# Tuning an antibody against 6-carboxy-5,6,7,8-tetrahydropterin synthase

The target is the bacterial enzyme 6-carboxy-5,6,7,8-tetrahydropterin synthase. The binder, an antibody Fv with a heavy chain (HC) and a light chain (LC), faces a site made mostly of strands.

Target sequence: MTVIHDATNTGGQIVRVTATYSFEAAHFLPKVPEGHKCRRLHGHNYRVDVTVAGGLDARGFVLDYAELDAVVQPIIDELDHRCLNDIPGLDNPTSEILALWLRDRIAKKAGAKPTIRVWETPRYLVEVA

Starting antibody: VH: QVQLVQSGAEVKKPGSSVKVSCKASGGSISYYSIHWVRQAPGQGLEWIGRIMPYFGVTNYNQKFKGRATITADKSTSTAYMELSSLRSEDTAVYYCAREKRRGKGILGYWGQGTLVTVSS VL: QIQLTQSPSSLSASVGDRVTITCSASSSVALFYWYQQKPGKAPKAWIYYASNLQSGVPSRFSGSGSGTDYTLTISSLQPEDFATYYCQQNSDSTWTFGGGTKVEIK

Folding the sequences together gives this model.
């Protein structure tokens, strides 16, 4: 499924569309020093923003939001209420590694790389493009 | 449709404890956080805490840490909230709540509420 | 924990009025929600992710904001909208509610 249109078809204008997702998951960080609190299993409320960029189609859209959700929501559902460490590719699930994992999984299904932003805490985010 | 059914109203003396139950029907609680929220008469909503039943992971409002204990029994699809060292200020309707749809984060299913009255 | 301050605590308005309710967080939040509650009933989920209406919520409702400052707006108040509205955040693994804003008939 391809949800992104090439900007070269619109005279070079690029439009970005962002959709917000959230999930709750548990994790532990096995590579922090012994005795560190993050070495124990703990939970977070994650926010994930998925941004796709492209040119406009004949209808005037970068993409159909329902098509974007059909790609992204199942991937979010793989994370929701799971221990992230049990998911292939997330054995060391820092926010950085989670953001890269999400980008790669969404890109495989969408046919283009999105920008991913992940909030593990309210003040800090990780962005990968 | 998921329905959250809570235990009945209780009258308690100061210094005692109360344990309110919340049973889910029409769905499992294992894969959803269960929240406890209270509302004193004429007052606003106050979050007590939540449990992720599969992991047993809990988070509490700092105000209630040390007095509130949230547990779950996955085999009966029932969550519990126990509040100890009760005071008259703990008189409130106590709600359990859950997401209606995963991944949205908003509490769409609410129990009917349990009135807990603390008086001598 | 992040504190949410709603303003005003109550307001009186007429049918057809534009109503604006604000909610300020003590520090930046990423996940923000609104609930509607009528007397004697449990709260109803109303707006998620600051601006997305729950299914069945009339289009006269809107939400906006980011960071610390959030707004719920009713463009043309209807009789069924007289209720108490609560903001809520869950960005820090805890849930915090605002104090509520009661919308009453003038």
């Amino acid at each position: 499924m391809t949800v992104i249109h090439d900007a070269t078809n619109t005279g070079g204008q690029i439009v970005r569309v962002t959709a917000t997702y959230s999930f709750e998951a548990a994790h532990f960080l096995p590579k922090v020093p012994e005795g560190h609190k993050c070495r124990r299993l703990h939970g977070h409320n994650y926010r994930v923003d998925v941004t796709v960029a492209g040119g406009l189609d004949a209808r005037g859209f970068v993409l159909d939001y329902a098509e974007l959700d059909a790609v992204v929501q199942p991937i979010i559902d793989e994370l929701d209420h799971r221990c992230l460490n049990d998911i292939p590719g997330l054995d060391n699930p820092t926010s950085e590694i989670l953001a890269l994992w999400l980008r790669d999984r969404i890109a495989k299904k969408a046919g283009a790389k999105p920008t991913i932003r992940v909030w593990e805490t309210p003040r800090y985010l990780v962005e990968v493009a | 449709q998921v329905q959250l059914v809570q235990s009945g109203a209780e009258v308690k003396k100061p210094g005692s404890s109360v344990k309110v139950s919340c049973k889910a029907s029409g769905g499992s609680i294992s894969y959803y956080s269960i929240h406890w929220v209270r509302q004193a008469p004429g007052q606003g909503l106050e979050w007590i805490g939540r449990i992720m039943p599969y992991f047993g992971v809990t988070n509490y409002n700092q105000k209630f840490k040390g007095r509130a204990t949230i547990t779950a029994d996955k085999s009966t699809s029932t969550a519990y909230m126990e509040l100890s060292s009760l005071r008259s200020e703990d008189t409130a309707v106590y709600y359990c709540a859950r997401e209606k749809r995963r991944g949205k984060g908003i509490l769409g299913y609410w129990g009917q509420g349990t009135l807990v009255t603390v008086s001598s | 924990q992040i504190q949410l301050t709603q303003s005003p605590s109550s307001l009186s308005a007429s049918v057809g009025d534009r109503v604006t309710i604000t909610c300020s967080a003590s520090s930046s939040v990423a996940l923000f929600y609104w609930y509607q509650q009528k007397p004697g009933k449990a709260p109803k989920a109303w707006i998620y992710y600051a601006s997305n209406l729950q299914s069945g919520v009339p289009s006269r409702f809107s939400g906006s904001g980011s960071g610390t400052d959030y707004t719920l707006t009713i463009s043309s108040l209807q009789p069924e909208d007289f209720a108490t509205y609560y903001c809520q955040q869950n960005s820090d693994s805890t849930w915090t509610f605002g104090g509520g804003t009661k919308v009453e008939i003038k």

The site spans target strand residues T20–A26, H42–R47 and W119–T121, loop residues L41, D80–C83 and P122, and helical residues Q73 and D77. Antibody residues always carry an HC or LC label, and numbering is sequential along each chain rather than following an antibody scheme.

None of these antibodies has been made or assayed; all structures and binding effects are predictions. Each trial makes one replacement in the parent sequence, meaning the best design so far.

## Trial 1: HC R50Y

HC R50Y seems to diminish predicted affinity. In CDR-H2, the arginine forms a salt bridge with target E24 and a hydrogen bond to N45. Tyrosine has no reliably modelled position, but losing the positive charge opposite E24 is a likely cost.

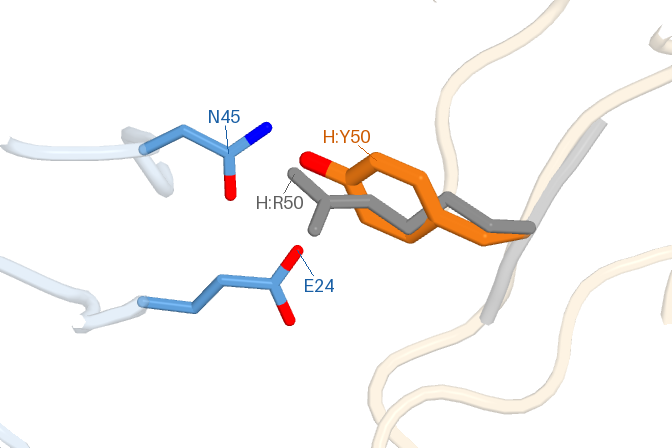
HC R50Y beside target E24 and N45, with the old side chain in gray, the new one in orange and target residues in blue. Dashes in these pictures mark polar contacts in a single prediction; the description keeps to bonds found in a majority of the models.

## Trial 2: HC Y31S

Predicted affinity after HC Y31S stands below that of the parent sequence. This CDR-H1 tyrosine only grazes target H81, and the serine's placement is uncertain, so the contacts do not explain the loss.

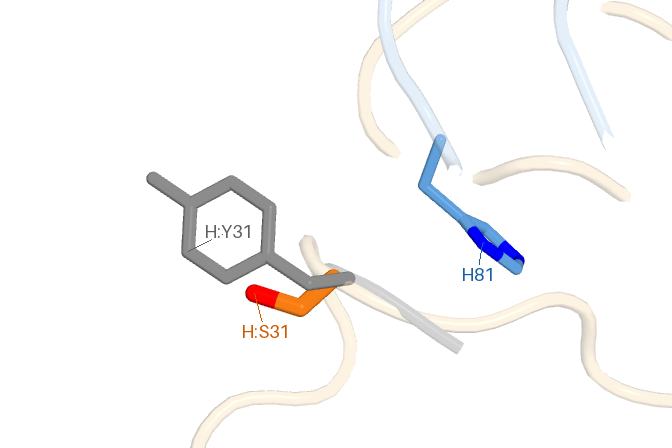
HC Y31S beside target H81.

## Trial 3: HC S33D

With HC S33D, the modelled association with the target seems to deteriorate. The CDR-H1 serine hydrogen-bonds to target E24 and H81, and its backbone also bonds to H81. The aspartate's contacts are unresolved, but its negative charge would plausibly repel E24.

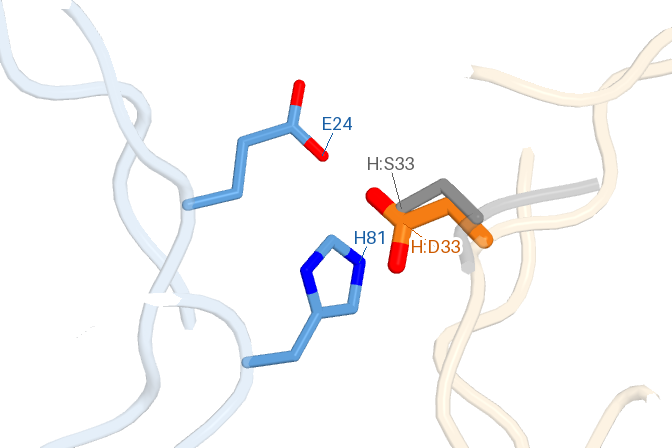
HC S33D with target E24 and H81.

## Trial 4: HC K104S

Checked in silico, HC K104S looks like a downgrade. The CDR-H3 lysine makes only glancing contact with target S22 and Q73. The replacement removes length and charge, but without a dependable structure the cause stays open.

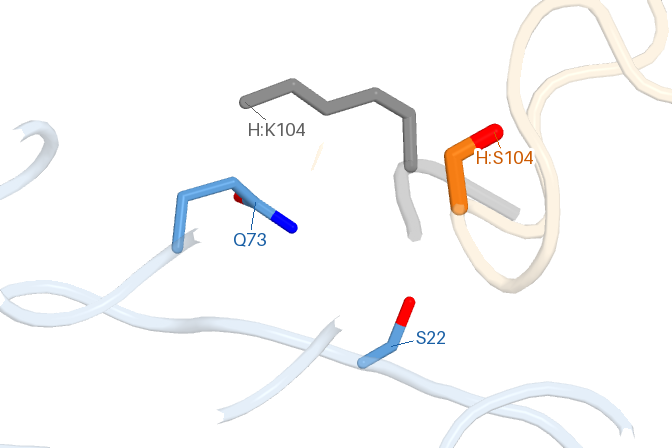
HC K104S near target S22 and Q73.

## Trial 5: LC L31E

For LC L31E, the predicted binding verdict is unfavorable. The CDR-L1 leucine rests against target S22 and R47. Glutamate could in principle pair with R47, yet it finds no clear position, suggesting that leucine's nonpolar packing is worth more here.

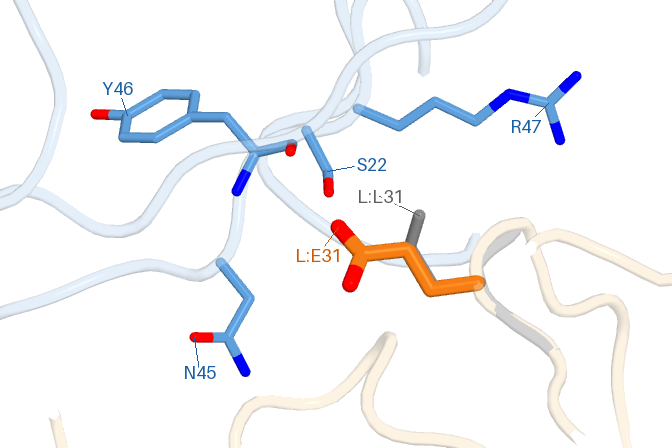
LC L31E overlaid on the parent's pose, with target S22, N45, Y46 and R47.

## Trial 6: LC L31M

LC L31M seems to lower computed affinity. Methionine stays nonpolar, but whether it preserves the contacts with target S22 and R47 is unclear. Its flexible, unbranched chain may fit less well than leucine's.

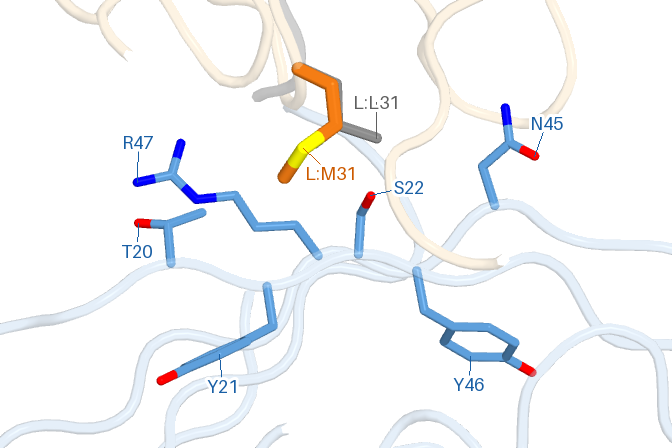
LC L31M amid target T20–S22 and N45–R47.

## Trial 7: LC S93R

After LC S93R, expected affinity falls short of that of the parent sequence. The CDR-L3 serine hydrogen-bonds to the backbone of target G43. Arginine cannot be placed with confidence and may be too large to sit so near the target's main chain.

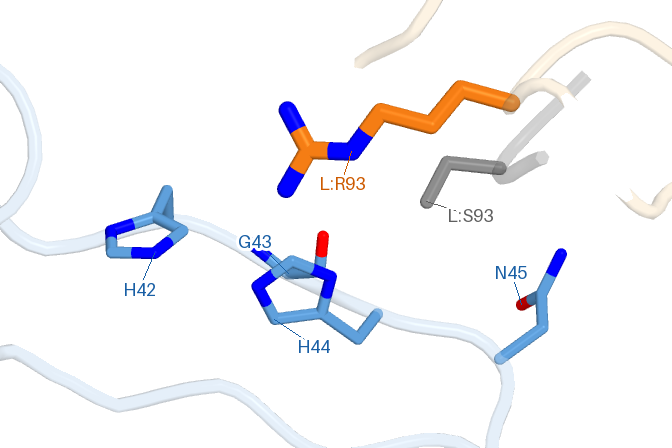
LC S93R overlaid on the parent's pose, with target H42–N45.

## Trial 8: LC A30E

With LC A30E, the predicted association seems to weaken. This CDR-L1 alanine nestles against target R47 and W119 while its backbone bonds to R47. Glutamate's position is uncertain; its bulk may outweigh any attraction to the arginine.

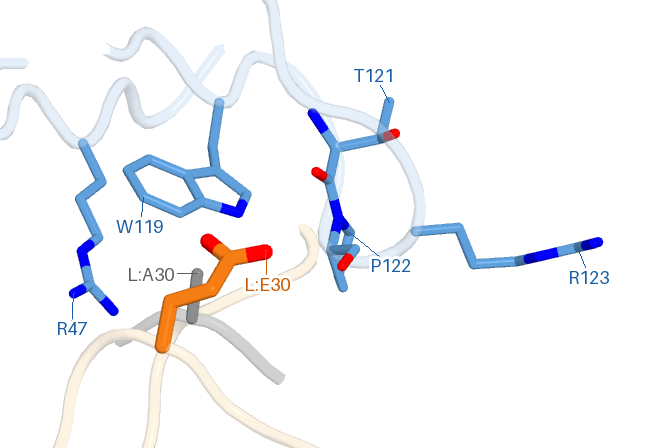
LC A30E with target R47, W119 and T121–R123.

## Trial 9: LC L31F

In the computed comparison, LC L31F looks like a step down. Phenylalanine has no settled arrangement where leucine meets target S22 and R47. A larger, rigid ring may be a poor match for that surface.

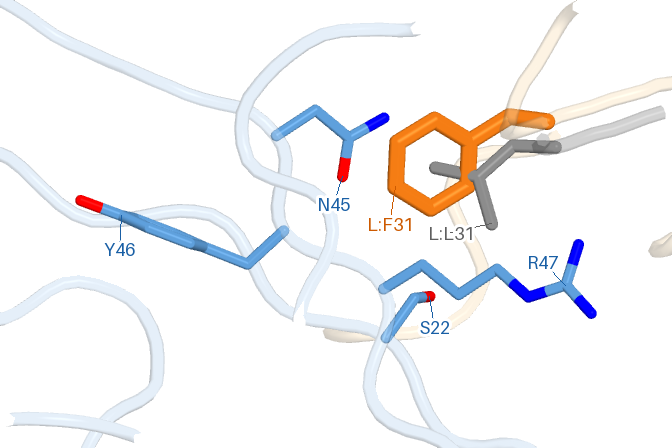
LC L31F beside target S22 and N45–R47.

## Trial 10: LC Y49T

The modelled binding verdict on LC Y49T is unfavorable. The CDR-L2 tyrosine lies across target T20, Y21 and S22, hydrogen-bonding to both the side chain and backbone of S22. Threonine, whose placement is unresolved, keeps a hydroxyl but probably lacks the reach and surface to do the same.

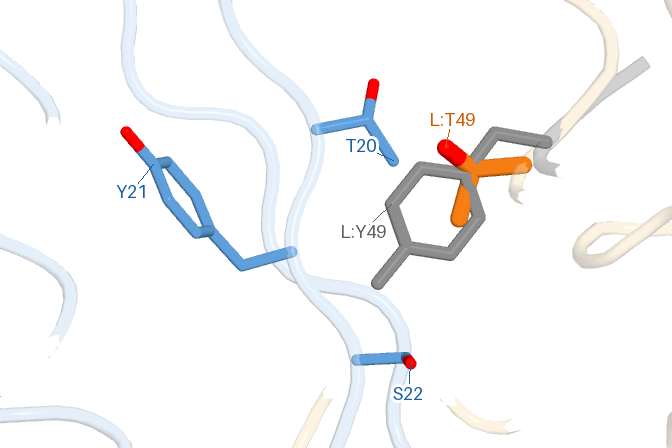
LC Y49T with target T20, Y21 and S22.

## Trial 11: LC D92M

LC D92M seems to reduce predicted affinity. The CDR-L3 aspartate sits against target P122. A nonpolar side chain might be expected to suit proline, but methionine yields no trustworthy geometry, leaving the loss unexplained.

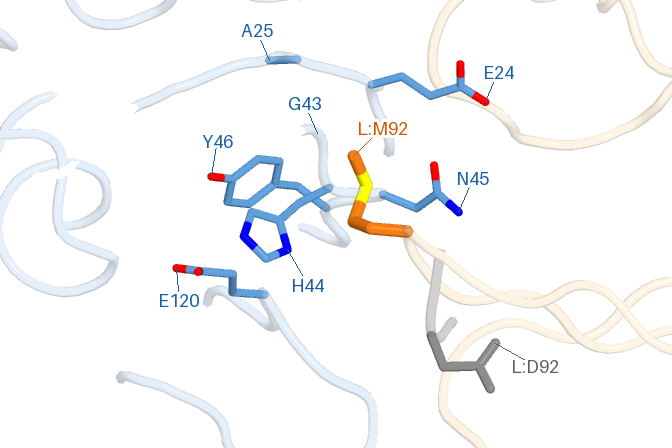
LC D92M overlaid on the parent's pose, with target E24, A25, G43–Y46 and E120.

## Trial 12: LC L31D

Computed affinity after LC L31D stands below that of the parent sequence. Aspartate shows no dependable contacts to replace leucine's with target S22 and R47. Since acidic, flexible and aromatic replacements all lose here, leucine's particular shape probably matters. The starting antibody is still the parent sequence.

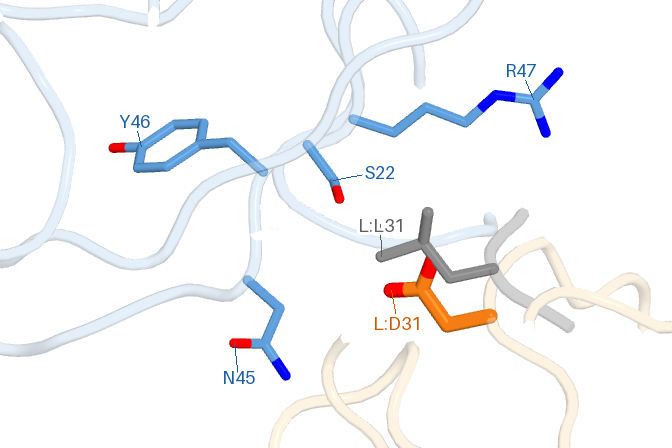
LC L31D beside target S22 and N45–R47.

## Trial 13: HC G105L

With HC G105L, the modelled association seems to improve. The CDR-H3 glycine hardly reaches target S22, whereas leucine packs against S22, F23, E24 and N45. Filling this space apparently outweighs the loss of the hydrogen bond from LC S93 to the target G43 backbone. The replacement joins the parent sequence.

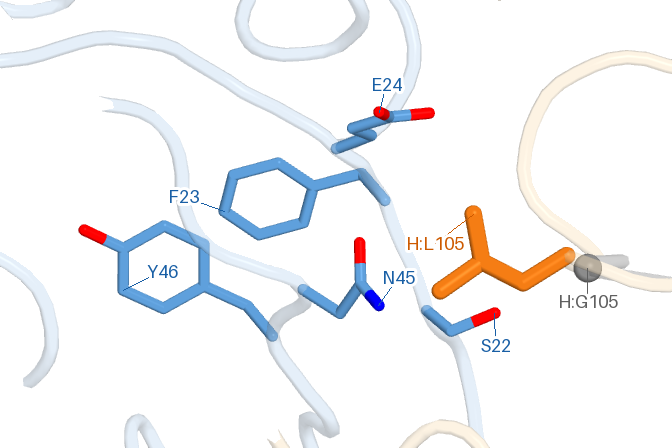
HC G105L with target S22–E24, N45 and Y46.

## Trial 14: HC Y31S

Checked in silico with HC L105 now present, HC Y31S looks like a large downgrade. In this parent, the tyrosine's backbone hydrogen-bonds to target H81. Serine has the same backbone atoms but no well-defined position, so the ring may help hold CDR-H1 in shape. The tyrosine stays.

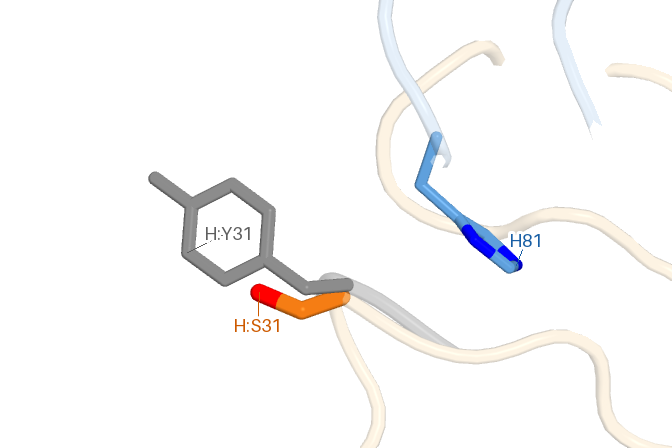
HC Y31S overlaid on the parent's pose, with target H81.

## Trial 15: HC Y54K

For HC Y54K, the predicted binding verdict is strongly favorable. The CDR-H2 tyrosine has no consistent target contact, and lysine lands near the similarly charged target R82, which does not explain a gain.

The benefit may be indirect. Relative to the parent, HC F55 gains packing against target H81, HC V57 gains it against H42, and LC S93 bonds to the N45 backbone, although LC L31 loses its packing on S22. The lysine is carried forward.

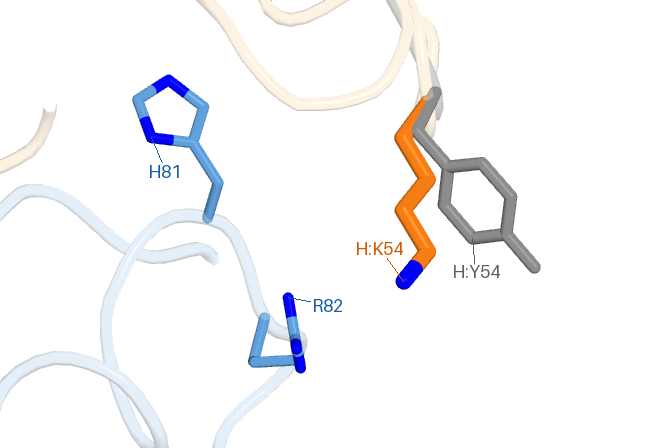
HC Y54K near target H81 and R82.

## Trial 16: HC R50M

HC R50M seems to diminish predicted affinity sharply. Methionine, which cannot be positioned reliably, offers a long side chain but cannot reproduce the salt bridge to target E24. Both neutral replacements tried here lose, pointing to the charge as important. The arginine stays.

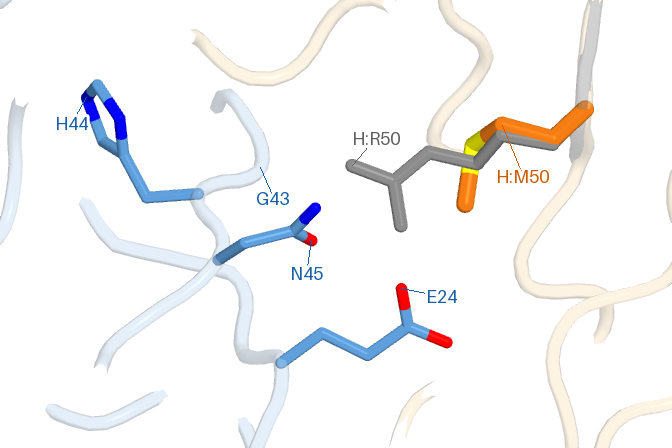
HC R50M overlaid on the parent's pose, with target E24 and G43–N45.

## Trial 17: HC V57L

Predicted affinity after HC V57L stands above that of the parent sequence. In CDR-H2, both valine and leucine touch target L41 and H42, though the longer leucine may fit them better. Meanwhile HC K54 gains a hydrogen bond to the target H81 backbone, and HC L105 loses its packing against E24. The replacement is kept.

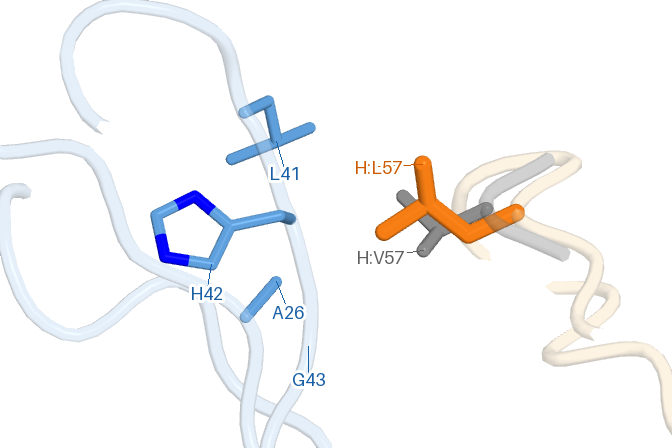
HC V57L with target A26 and L41–G43.

## The resulting antibody

The best design overall combines HC G105L, HC Y54K and HC V57L. It ranks far above the start in predicted binding, and its interface is modelled with confidence.

Final sequence: VH: QVQLVQSGAEVKKPGSSVKVSCKASGGSISYYSIHWVRQAPGQGLEWIGRIMPKFGLTNYNQKFKGRATITADKSTSTAYMELSSLRSEDTAVYYCAREKRRGKLILGYWGQGTLVTVSS VL: QIQLTQSPSSLSASVGDRVTITCSASSSVALFYWYQQKPGKAPKAWIYYASNLQSGVPSRFSGSGSGTDYTLTISSLQPEDFATYYCQQNSDSTWTFGGGTKVEIK

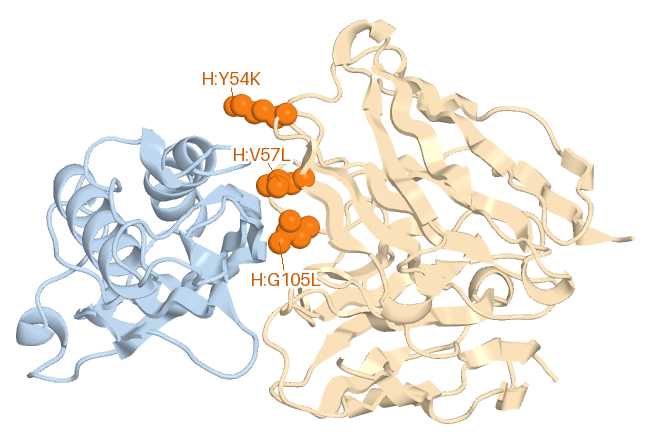
The whole final complex, with the target in pale blue, the antibody in pale orange and side chains that differ from the start as orange spheres.

## What this target wants from a binder

Around target E24, the predictions favor a positive charge at HC R50 and a small, neutral hydrogen-bonding side chain at HC S33. Along the strands, they favor leucine at HC 105 and LC 31, tyrosine at LC 49 across target T20–S22, and a compact LC A30 against W119.

At the target loops, the modelled interface uses nonpolar HC M52 and HC F55 against H81, and HC R102 in a salt bridge with D80, though no trial varies these three. Nearby, the predictions prefer tyrosine at HC 31, lysine at HC 54, and leucine at HC 57 against target L41 and H42.

They disfavor neutralizing HC R50, shrinking HC Y31, HC K104 or LC Y49, and putting methionine at LC 92 or arginine at LC 93. Acids fare poorly at HC 33, and also at LC 30 and LC 31, where fit appears to count for more than a charge opposite to that of target R47.